Designing a minibinder against an archaeal MoaD/ThiS family protein

The target, a MoaD/ThiS family protein from Candidatus Bathyarchaeota archaeon: MPLVHAKYTVFTLVMTGKYDETIQTEEKTIGGLLDELNKKYPGFKEVFIPPEYKIMNLRTMITVKRVGMPPFGVVDPNTEIKDGDVILFW

The starting binder, 64 residues long: SVEEKIERAVSGLVKLIMMKPSDPEEIERALMDEAHRLGQELALIDPEIPFRVMDMVGEELKNQ

Structure prediction before any mutation:
Amino acid sequence: MPLVHAKYTVFTLVMTGKYDETIQTEEKTIGGLLDELNKKYPGFKEVFIPPEYKIMNLRTMITVKRVGMPPFGVVDPNTEIKDGDVILFW
Amino acid sequence: SVEEKIERAVSGLVKLIMMKPSDPEEIERALMDEAHRLGQELALIDPEIPFRVMDMVGEELKNQ
């Protein structure tokens, strides 16, 4: 079961009450992780992926830092997540 | 410069967090703020920079 490390800023920090959080998850994608976080923090996903759109909100940014590669921005919610990922929710 | 943008982002984000935006209008305004948008600009230069910015924001908030 993968462990990922979420980092929160501004509204996600206010919404969660946390600077960061270690999440044990069976979700395989950013979209799945957002679904999980939305259950824990209602409204979390909708800021990043509004219900009327299938793509990320342009006012937000999700960036993944993964071992062995440079950090990368998430465009597609089907982007895979992996054990040890640090995920910035901006 | 990049350093000046980082400083502005850190300072502005600390202020936005301290305002504790909670209703939809406040959240929308925070998403449109220059400091929030600077994170996206900085990511285009180097995607590591937004992580650094957030580390600096966290340190600043702990010193409050």

The site is largely nonpolar. The target's C-terminal Trp90 meets all three binder helices, through Leu13, His36, Pro50, Val53 and Met54. Target Val10, Phe11, Leu13 and Tyr19 offer further hydrophobic surface, as do Met61 and Pro71 in its loops. Its strands present Thr63, Val86 and Leu88 alongside the charged Lys7 and Lys65.

All structures and outcomes here are computed rather than measured, with the effect of each change inferred from how a predicted interface is rated. Each mutant is made from, and compared with, the best binder so far, called the working design. Replacements always refer to the binder.

1. With K20A, I27R and L61F, the mutant ranks lower than the starting design. Originally Lys20 grazes target Val14, Ile27 rests on target Phe11, and Leu61 on target Tyr19. The mutant cannot be placed reliably, so its contacts are unknown. A charge at position 27 may suit the nonpolar patch poorly, but any of the replacements could be responsible.

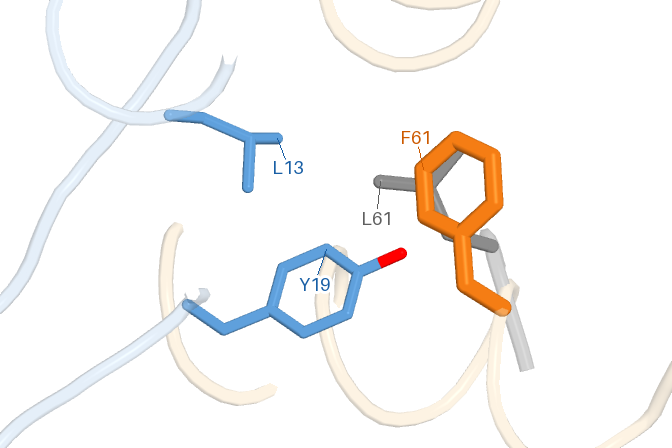
L61F beside target Leu13 and Tyr19, with the old side chain in gray, the new one in orange and target residues in blue. Dashes in these pictures mark polar contacts in a single prediction; the description keeps to bonds found in a majority of the models.

2. K20D, A30S and L31Y weaken the modelled interaction. Leu31 had lain against target Phe11, while Lys20 and Ala30 brushed target Val14 and Val10. None of the new residues keeps a steady contact, and binder Met32 shifts from target Arg59 to Val10 and Phe11. Added polarity plausibly matches this hydrophobic region less well.

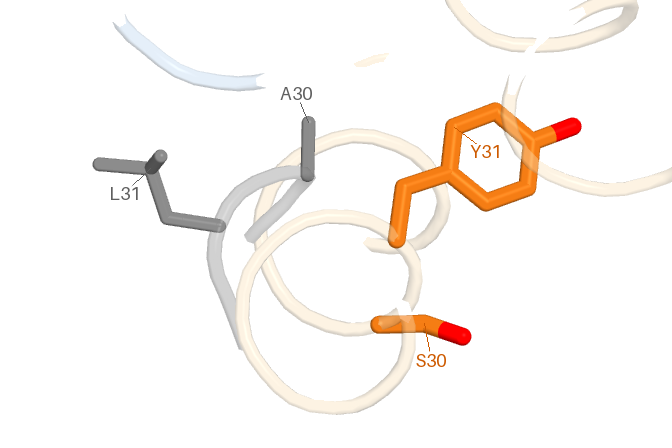
L31Y and A30S, with the old binder laid onto the new pose and no target residue close enough to draw.

3. The mutant carrying A30L, M54D and L61S ranks far lower. No dependable pose emerges. Met54 had covered target Thr9 and Trp90, and Leu61 target Tyr19. Burying an aspartate in place of methionine is a likely cost, although it is not tested separately.

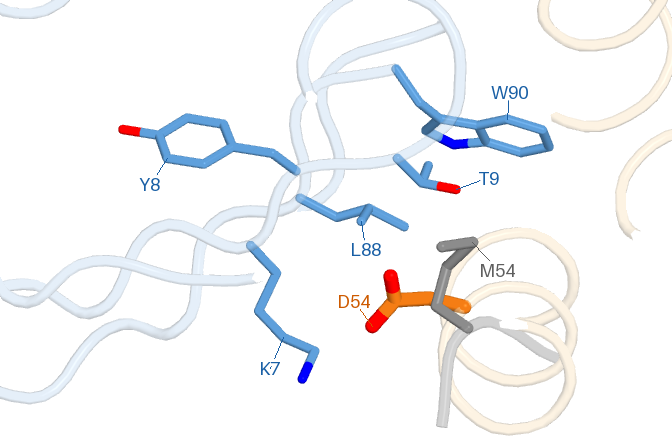
M54D among target Lys7, Tyr8, Thr9, Leu88 and Trp90.

4. A35L, H36D and Q40R together outperform the starting design in silico and are carried forward. Where Ala35 only grazed target Trp90, Leu35 hydrogen-bonds to it through its backbone and also reaches target Val10. Position 36 trades target Trp90 for Phe11. Arg40 stays against target Met61 but lacks glutamine's hydrogen bonds to the backbone of target Leu58 and Thr60. Elsewhere, binder Ile27 moves from target Phe11 to Val14, and binder Ile17 from target Val10 to Tyr19. Fuller nonpolar packing by Leu35 may help, but the credit belongs to the set.

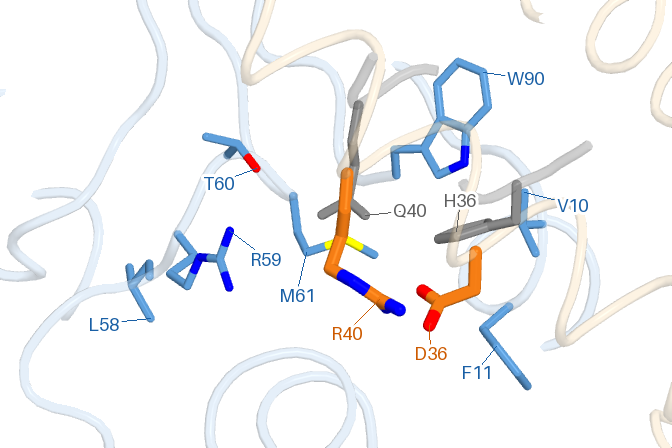
Q40R and H36D with target Val10, Phe11, Leu58 to Met61, and Trp90.

5. E48D alone leaves the ranking about the same, and the working design keeps Glu48. Both acids lie against target Pro71, which suggests that glutamate's extra length adds little here.

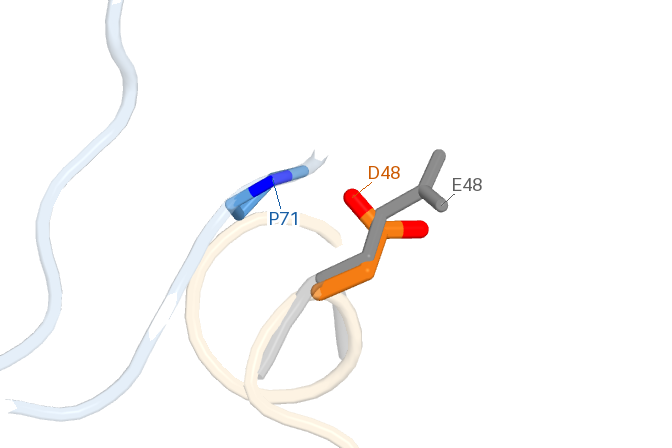
E48D next to target Pro71.

6. The L13Y mutant is expected to be a much weaker binder. Binder Leu13 sits against target Trp90, and with tyrosine there the complex has no convincing arrangement. The space probably cannot accommodate a larger, rigid ring with a polar hydroxyl.

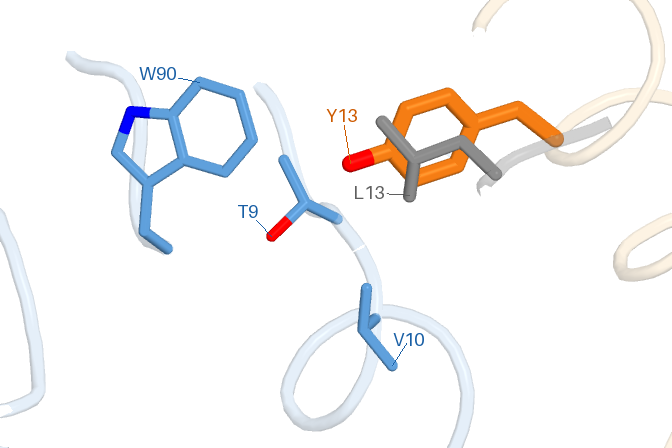
L13Y with target Thr9, Val10 and Trp90.

7. Combining L16M, M32K and P47A lowers the ranking. Met16 retains target Val10, and Ala47 retains target Pro71 and Phe72. Met32 had touched both target Val10 and Phe11, whereas Lys32 keeps only Phe11. A charge on this nonpolar patch, or a loop loosened by losing proline, could explain the decline.

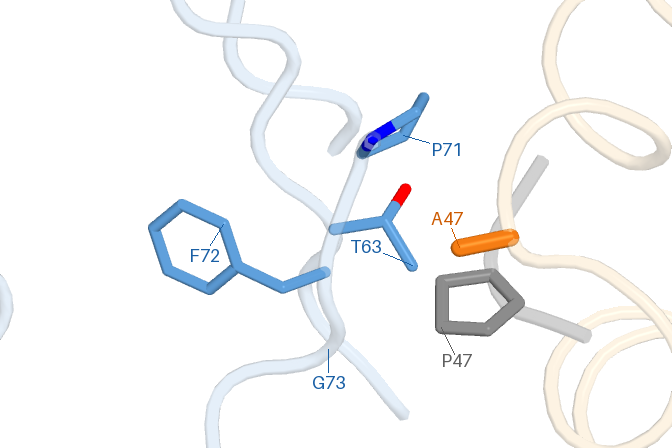
P47A with target Thr63, Pro71, Phe72 and Gly73.

8. With D36H, R40K and E48D, the binder underperforms in silico. His36 leaves target Phe11 for Val10 and Trp90. Lys40 leaves target Met61 for Arg59 and hydrogen-bonds to the backbone of target Asn57 and Thr60, while Asp48 forms a salt bridge with target Lys65. Since E48D alone is neutral, positions 36 and 40 are the likelier cause. New polar bonds need not repay the cost of displacing water.

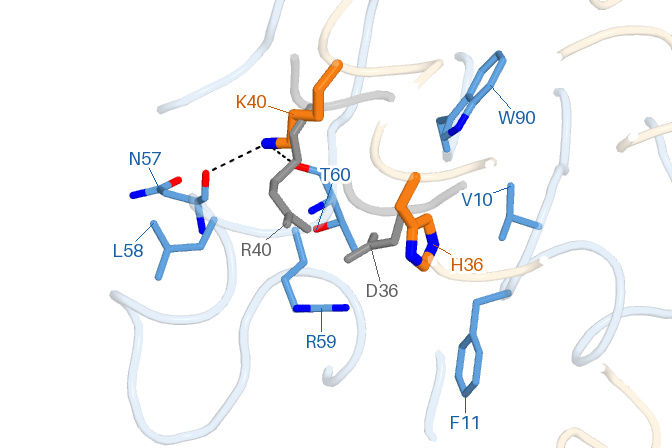
R40K and D36H with target Val10, Phe11, Asn57 to Thr60, and Trp90.

9. D36V, R40Q and V53I also give a lower ranking. Val36 still meets target Phe11, and Ile53 target Trp90. Gln40 gives up target Met61 and bonds to the backbone of target Leu58 and Arg59. As in the previous mutant, binder Pro47 loses target Phe72. Both results hint that Asp36 and Arg40 are a useful pair, without separating their roles.

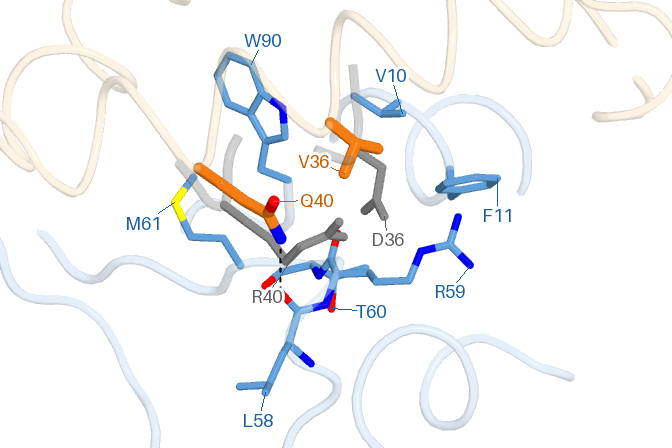
D36V and R40Q with target Val10, Phe11, Leu58 to Met61, and Trp90.

10. After I27W, P47W and E48W, the modelled interaction gets far weaker. Ile27 had touched target Val14, while Pro47 and Glu48 lay against the target's Pro71 loop. The mutant has no trustworthy pose, perhaps because tryptophans are too bulky for these surfaces.

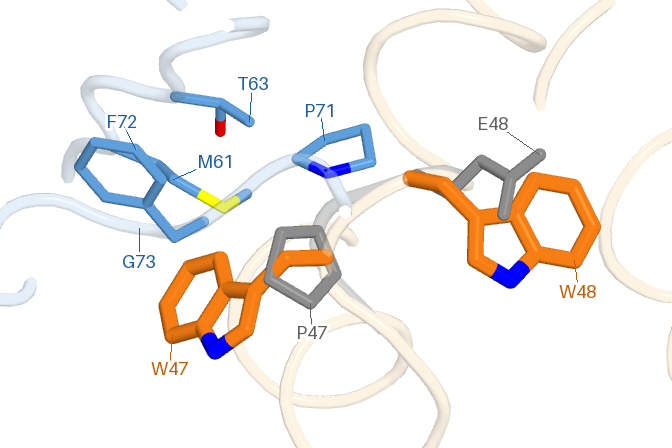
P47W and E48W with target Met61, Thr63 and Pro71 to Gly73.

11. L13V, I27V and F51A drop the ranking sharply. Phe51 had spread across target Thr63, Val64, Lys65, Pro71, Val86 and Leu88, but alanine merely brushes Leu88. Val13 loses target Trp90, and Val27 scarcely reaches target Val14. Every side chain shrinks, so lost packing is the natural explanation.

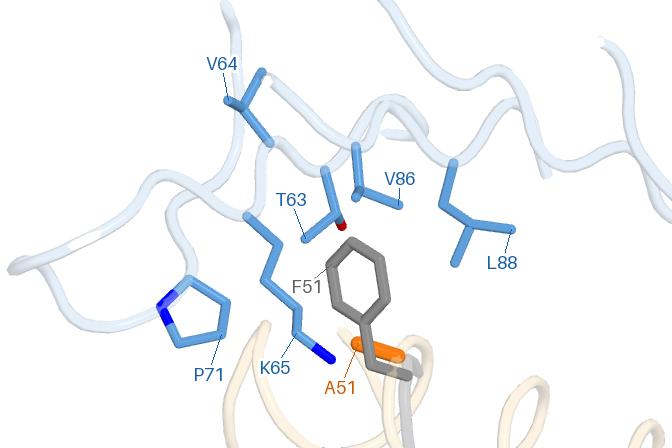
F51A with target Thr63 to Lys65, Pro71, Val86 and Leu88.

12. The mutant with D33L, E48D and G58M is expected to be a stronger binder and becomes the working design. Position 33 has no steady contact before or after, and Asp48 stays on target Pro71. Met58 reaches target Tyr19, which glycine did not. A flexible nonpolar chain against an aromatic ring is a plausible gain, though Leu33 and Met58 may also stabilize their helices.

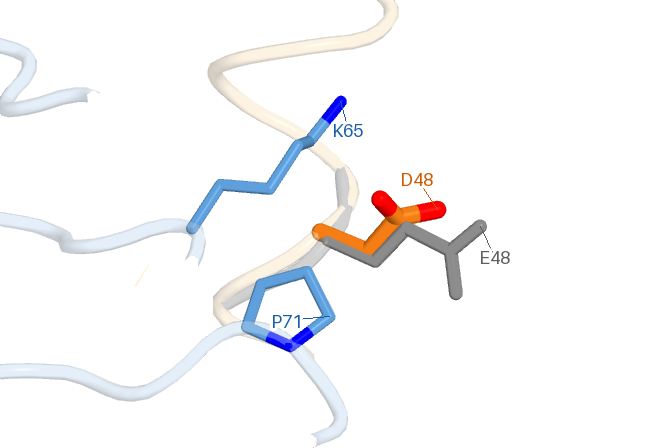
E48D with target Lys65 and Pro71.

13. With A9I, D48I and F51L, the binder underperforms by a wide margin in silico. Ala9 had been just within reach of target Trp90, Asp48 on target Pro71, and Phe51 across the target's strands. The new pose is too uncertain to interpret. Crowding at position 9 and loss of the ring at 51 are both possible causes.

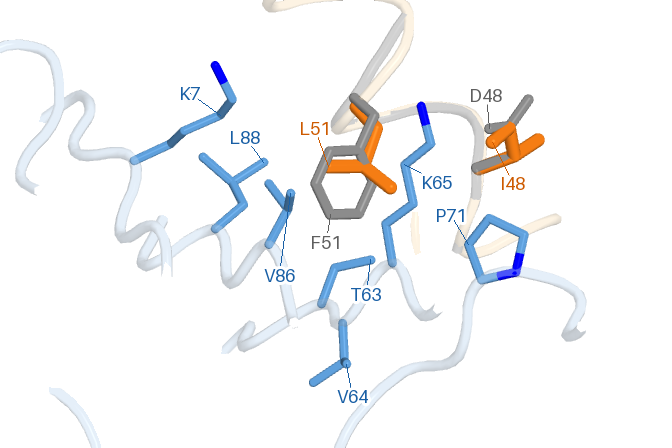
F51L and D48I with target Lys7, Thr63 to Lys65, Pro71, Val86 and Leu88.

14. E28D ranks higher and is kept. Neither acid at this loop position touches the target steadily, so its own contacts do not explain the gain. The effect may be indirect: binder Met32 picks up target Val14 as binder Pro24 releases it, and binder Ala43 meets target Met61.

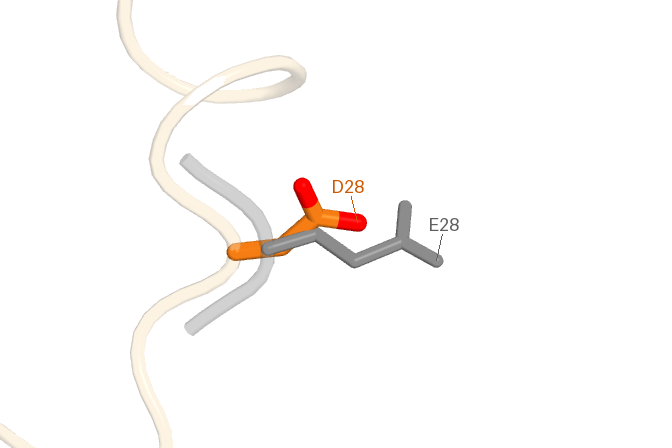
E28D, with no target residue close enough to draw.

15. F51L on its own weakens the modelled interaction. Leucine keeps target Thr63, Pro71 and Leu88 but loses Lys7, Val64, Lys65 and Val86. Hydrophobicity alone seems insufficient, since the broad aromatic ring covers strand surface that leucine cannot span.

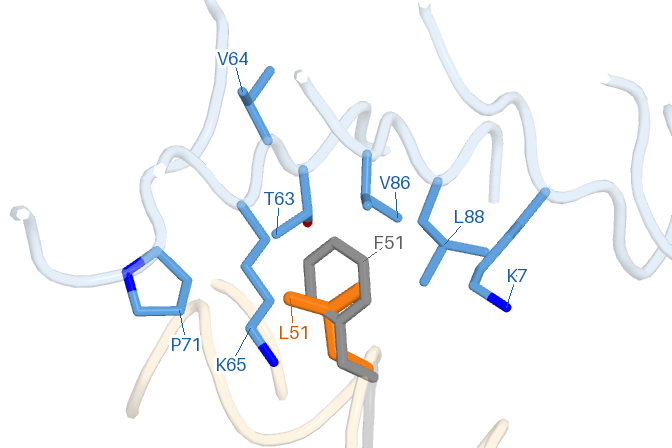
F51L with target Lys7, Thr63 to Lys65, Pro71, Val86 and Leu88.

16. P47L ranks far lower. Leucine retains target Pro71 and Phe72 and adds Thr63, yet binder Phe51 loses target Pro71. These modest changes hardly account for so large a fall. Proline may hold the loop in a shape that positions the third helix, and leucine's bulk may disturb that fit.

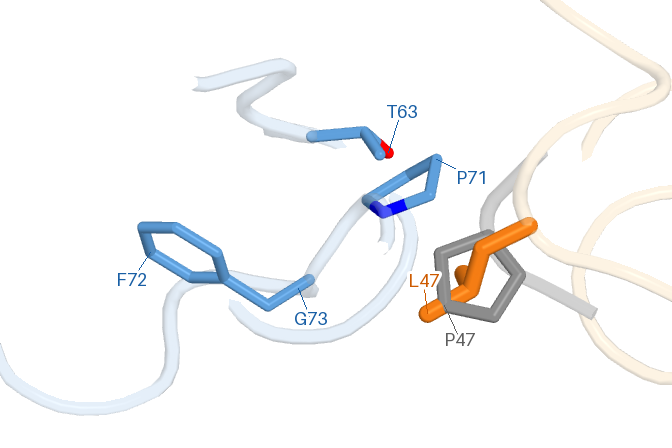
P47L with target Thr63, Pro71, Phe72 and Gly73.

17. P50R is expected to give a weaker binder. Pro50 rests on target Trp90. Arginine keeps that contact, adds target Met61 and Leu88, and hydrogen-bonds to target Thr63 and the backbone of Thr60 and Met61. However, binder Phe51 loses target Pro71, and binder Met54 loses target Leu88. Burying a charge and displacing neighbors probably outweigh the new bonds.

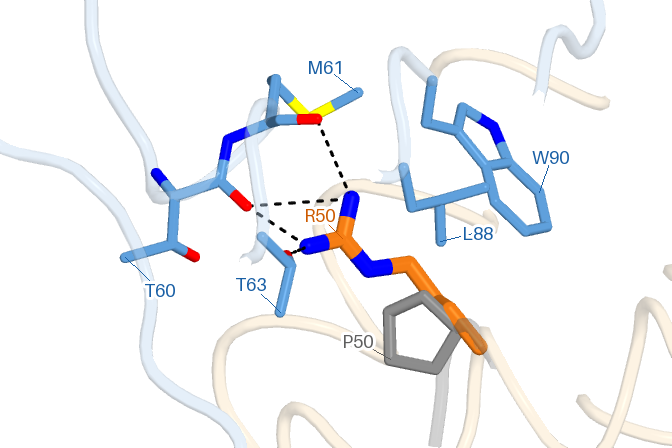
P50R with target Thr60, Met61, Thr63, Leu88 and Trp90.

18. D36Q, P50I and F51S make the modelled interaction much weaker. No reliable complex is predicted. Asp36 had met target Phe11 and Thr60, and Pro50 target Trp90. A small, polar serine is unlikely to cover the target's strands as Phe51 does, in keeping with the other mutants at this position, though the accompanying replacements may contribute.

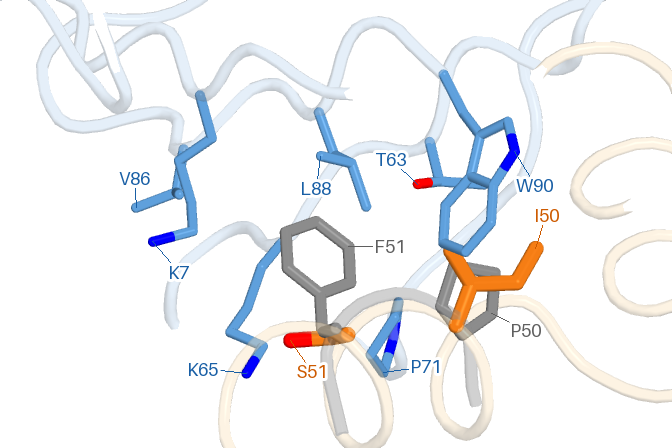
F51S and P50I, with the mutant laid onto the earlier design's pose, beside target Lys7, Thr63, Lys65, Pro71, Val86, Leu88 and Trp90.

The best design overall is mutant 14, which carries E28D, D33L, A35L, H36D, Q40R, E48D and G58M. It ranks far higher than the start, and its interface is predicted with confidence.

Its sequence: SVEEKIERAVSGLVKLIMMKPSDPEEIDRALMLELDRLGRELALIDPDIPFRVMDMVMEELKNQ

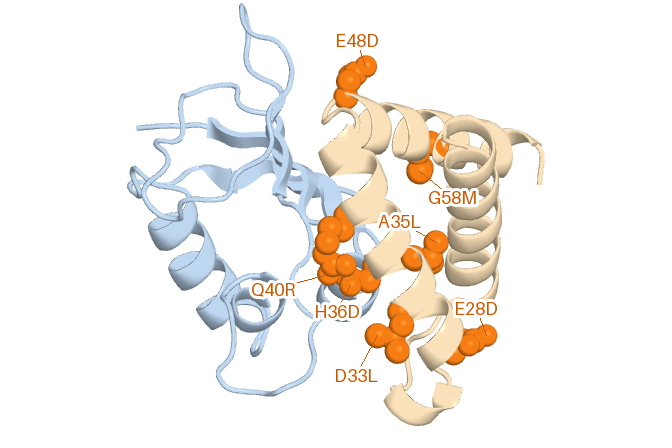
The final complex, with the target in pale blue, the binder in pale orange and side chains that differ from the start as orange spheres.

The predictions favor a binder that covers this target's nonpolar surfaces with closely fitted side chains. Single replacements give the clearest preferences: aromatic Phe51 across the target's strands, Pro47 against target Pro71 and Phe72, and binder Leu13 and Pro50, both nonpolar and modest in size, against target Trp90. Binder Val53 and Met54 extend this packing.

Combined replacements support, less directly, Leu35 on target Val10, Asp36 by target Phe11, Arg40 along target Met61, and Met58 on target Tyr19. They also suggest keeping nonpolar Met32 over target Val10, Phe11 and Val14. Away from the interface, the binder's loop position 28 favors aspartate over glutamate.

The predictions disfavor shrinking binder Phe51, exchanging the prolines at 47 and 50 for larger residues, crowding target Trp90, and introducing charge where hydrophobic side chains already fit. Extra hydrogen bonds or a salt bridge to target Lys65 appear in several lower-ranked mutants, so they are a poor reason to give up existing packing.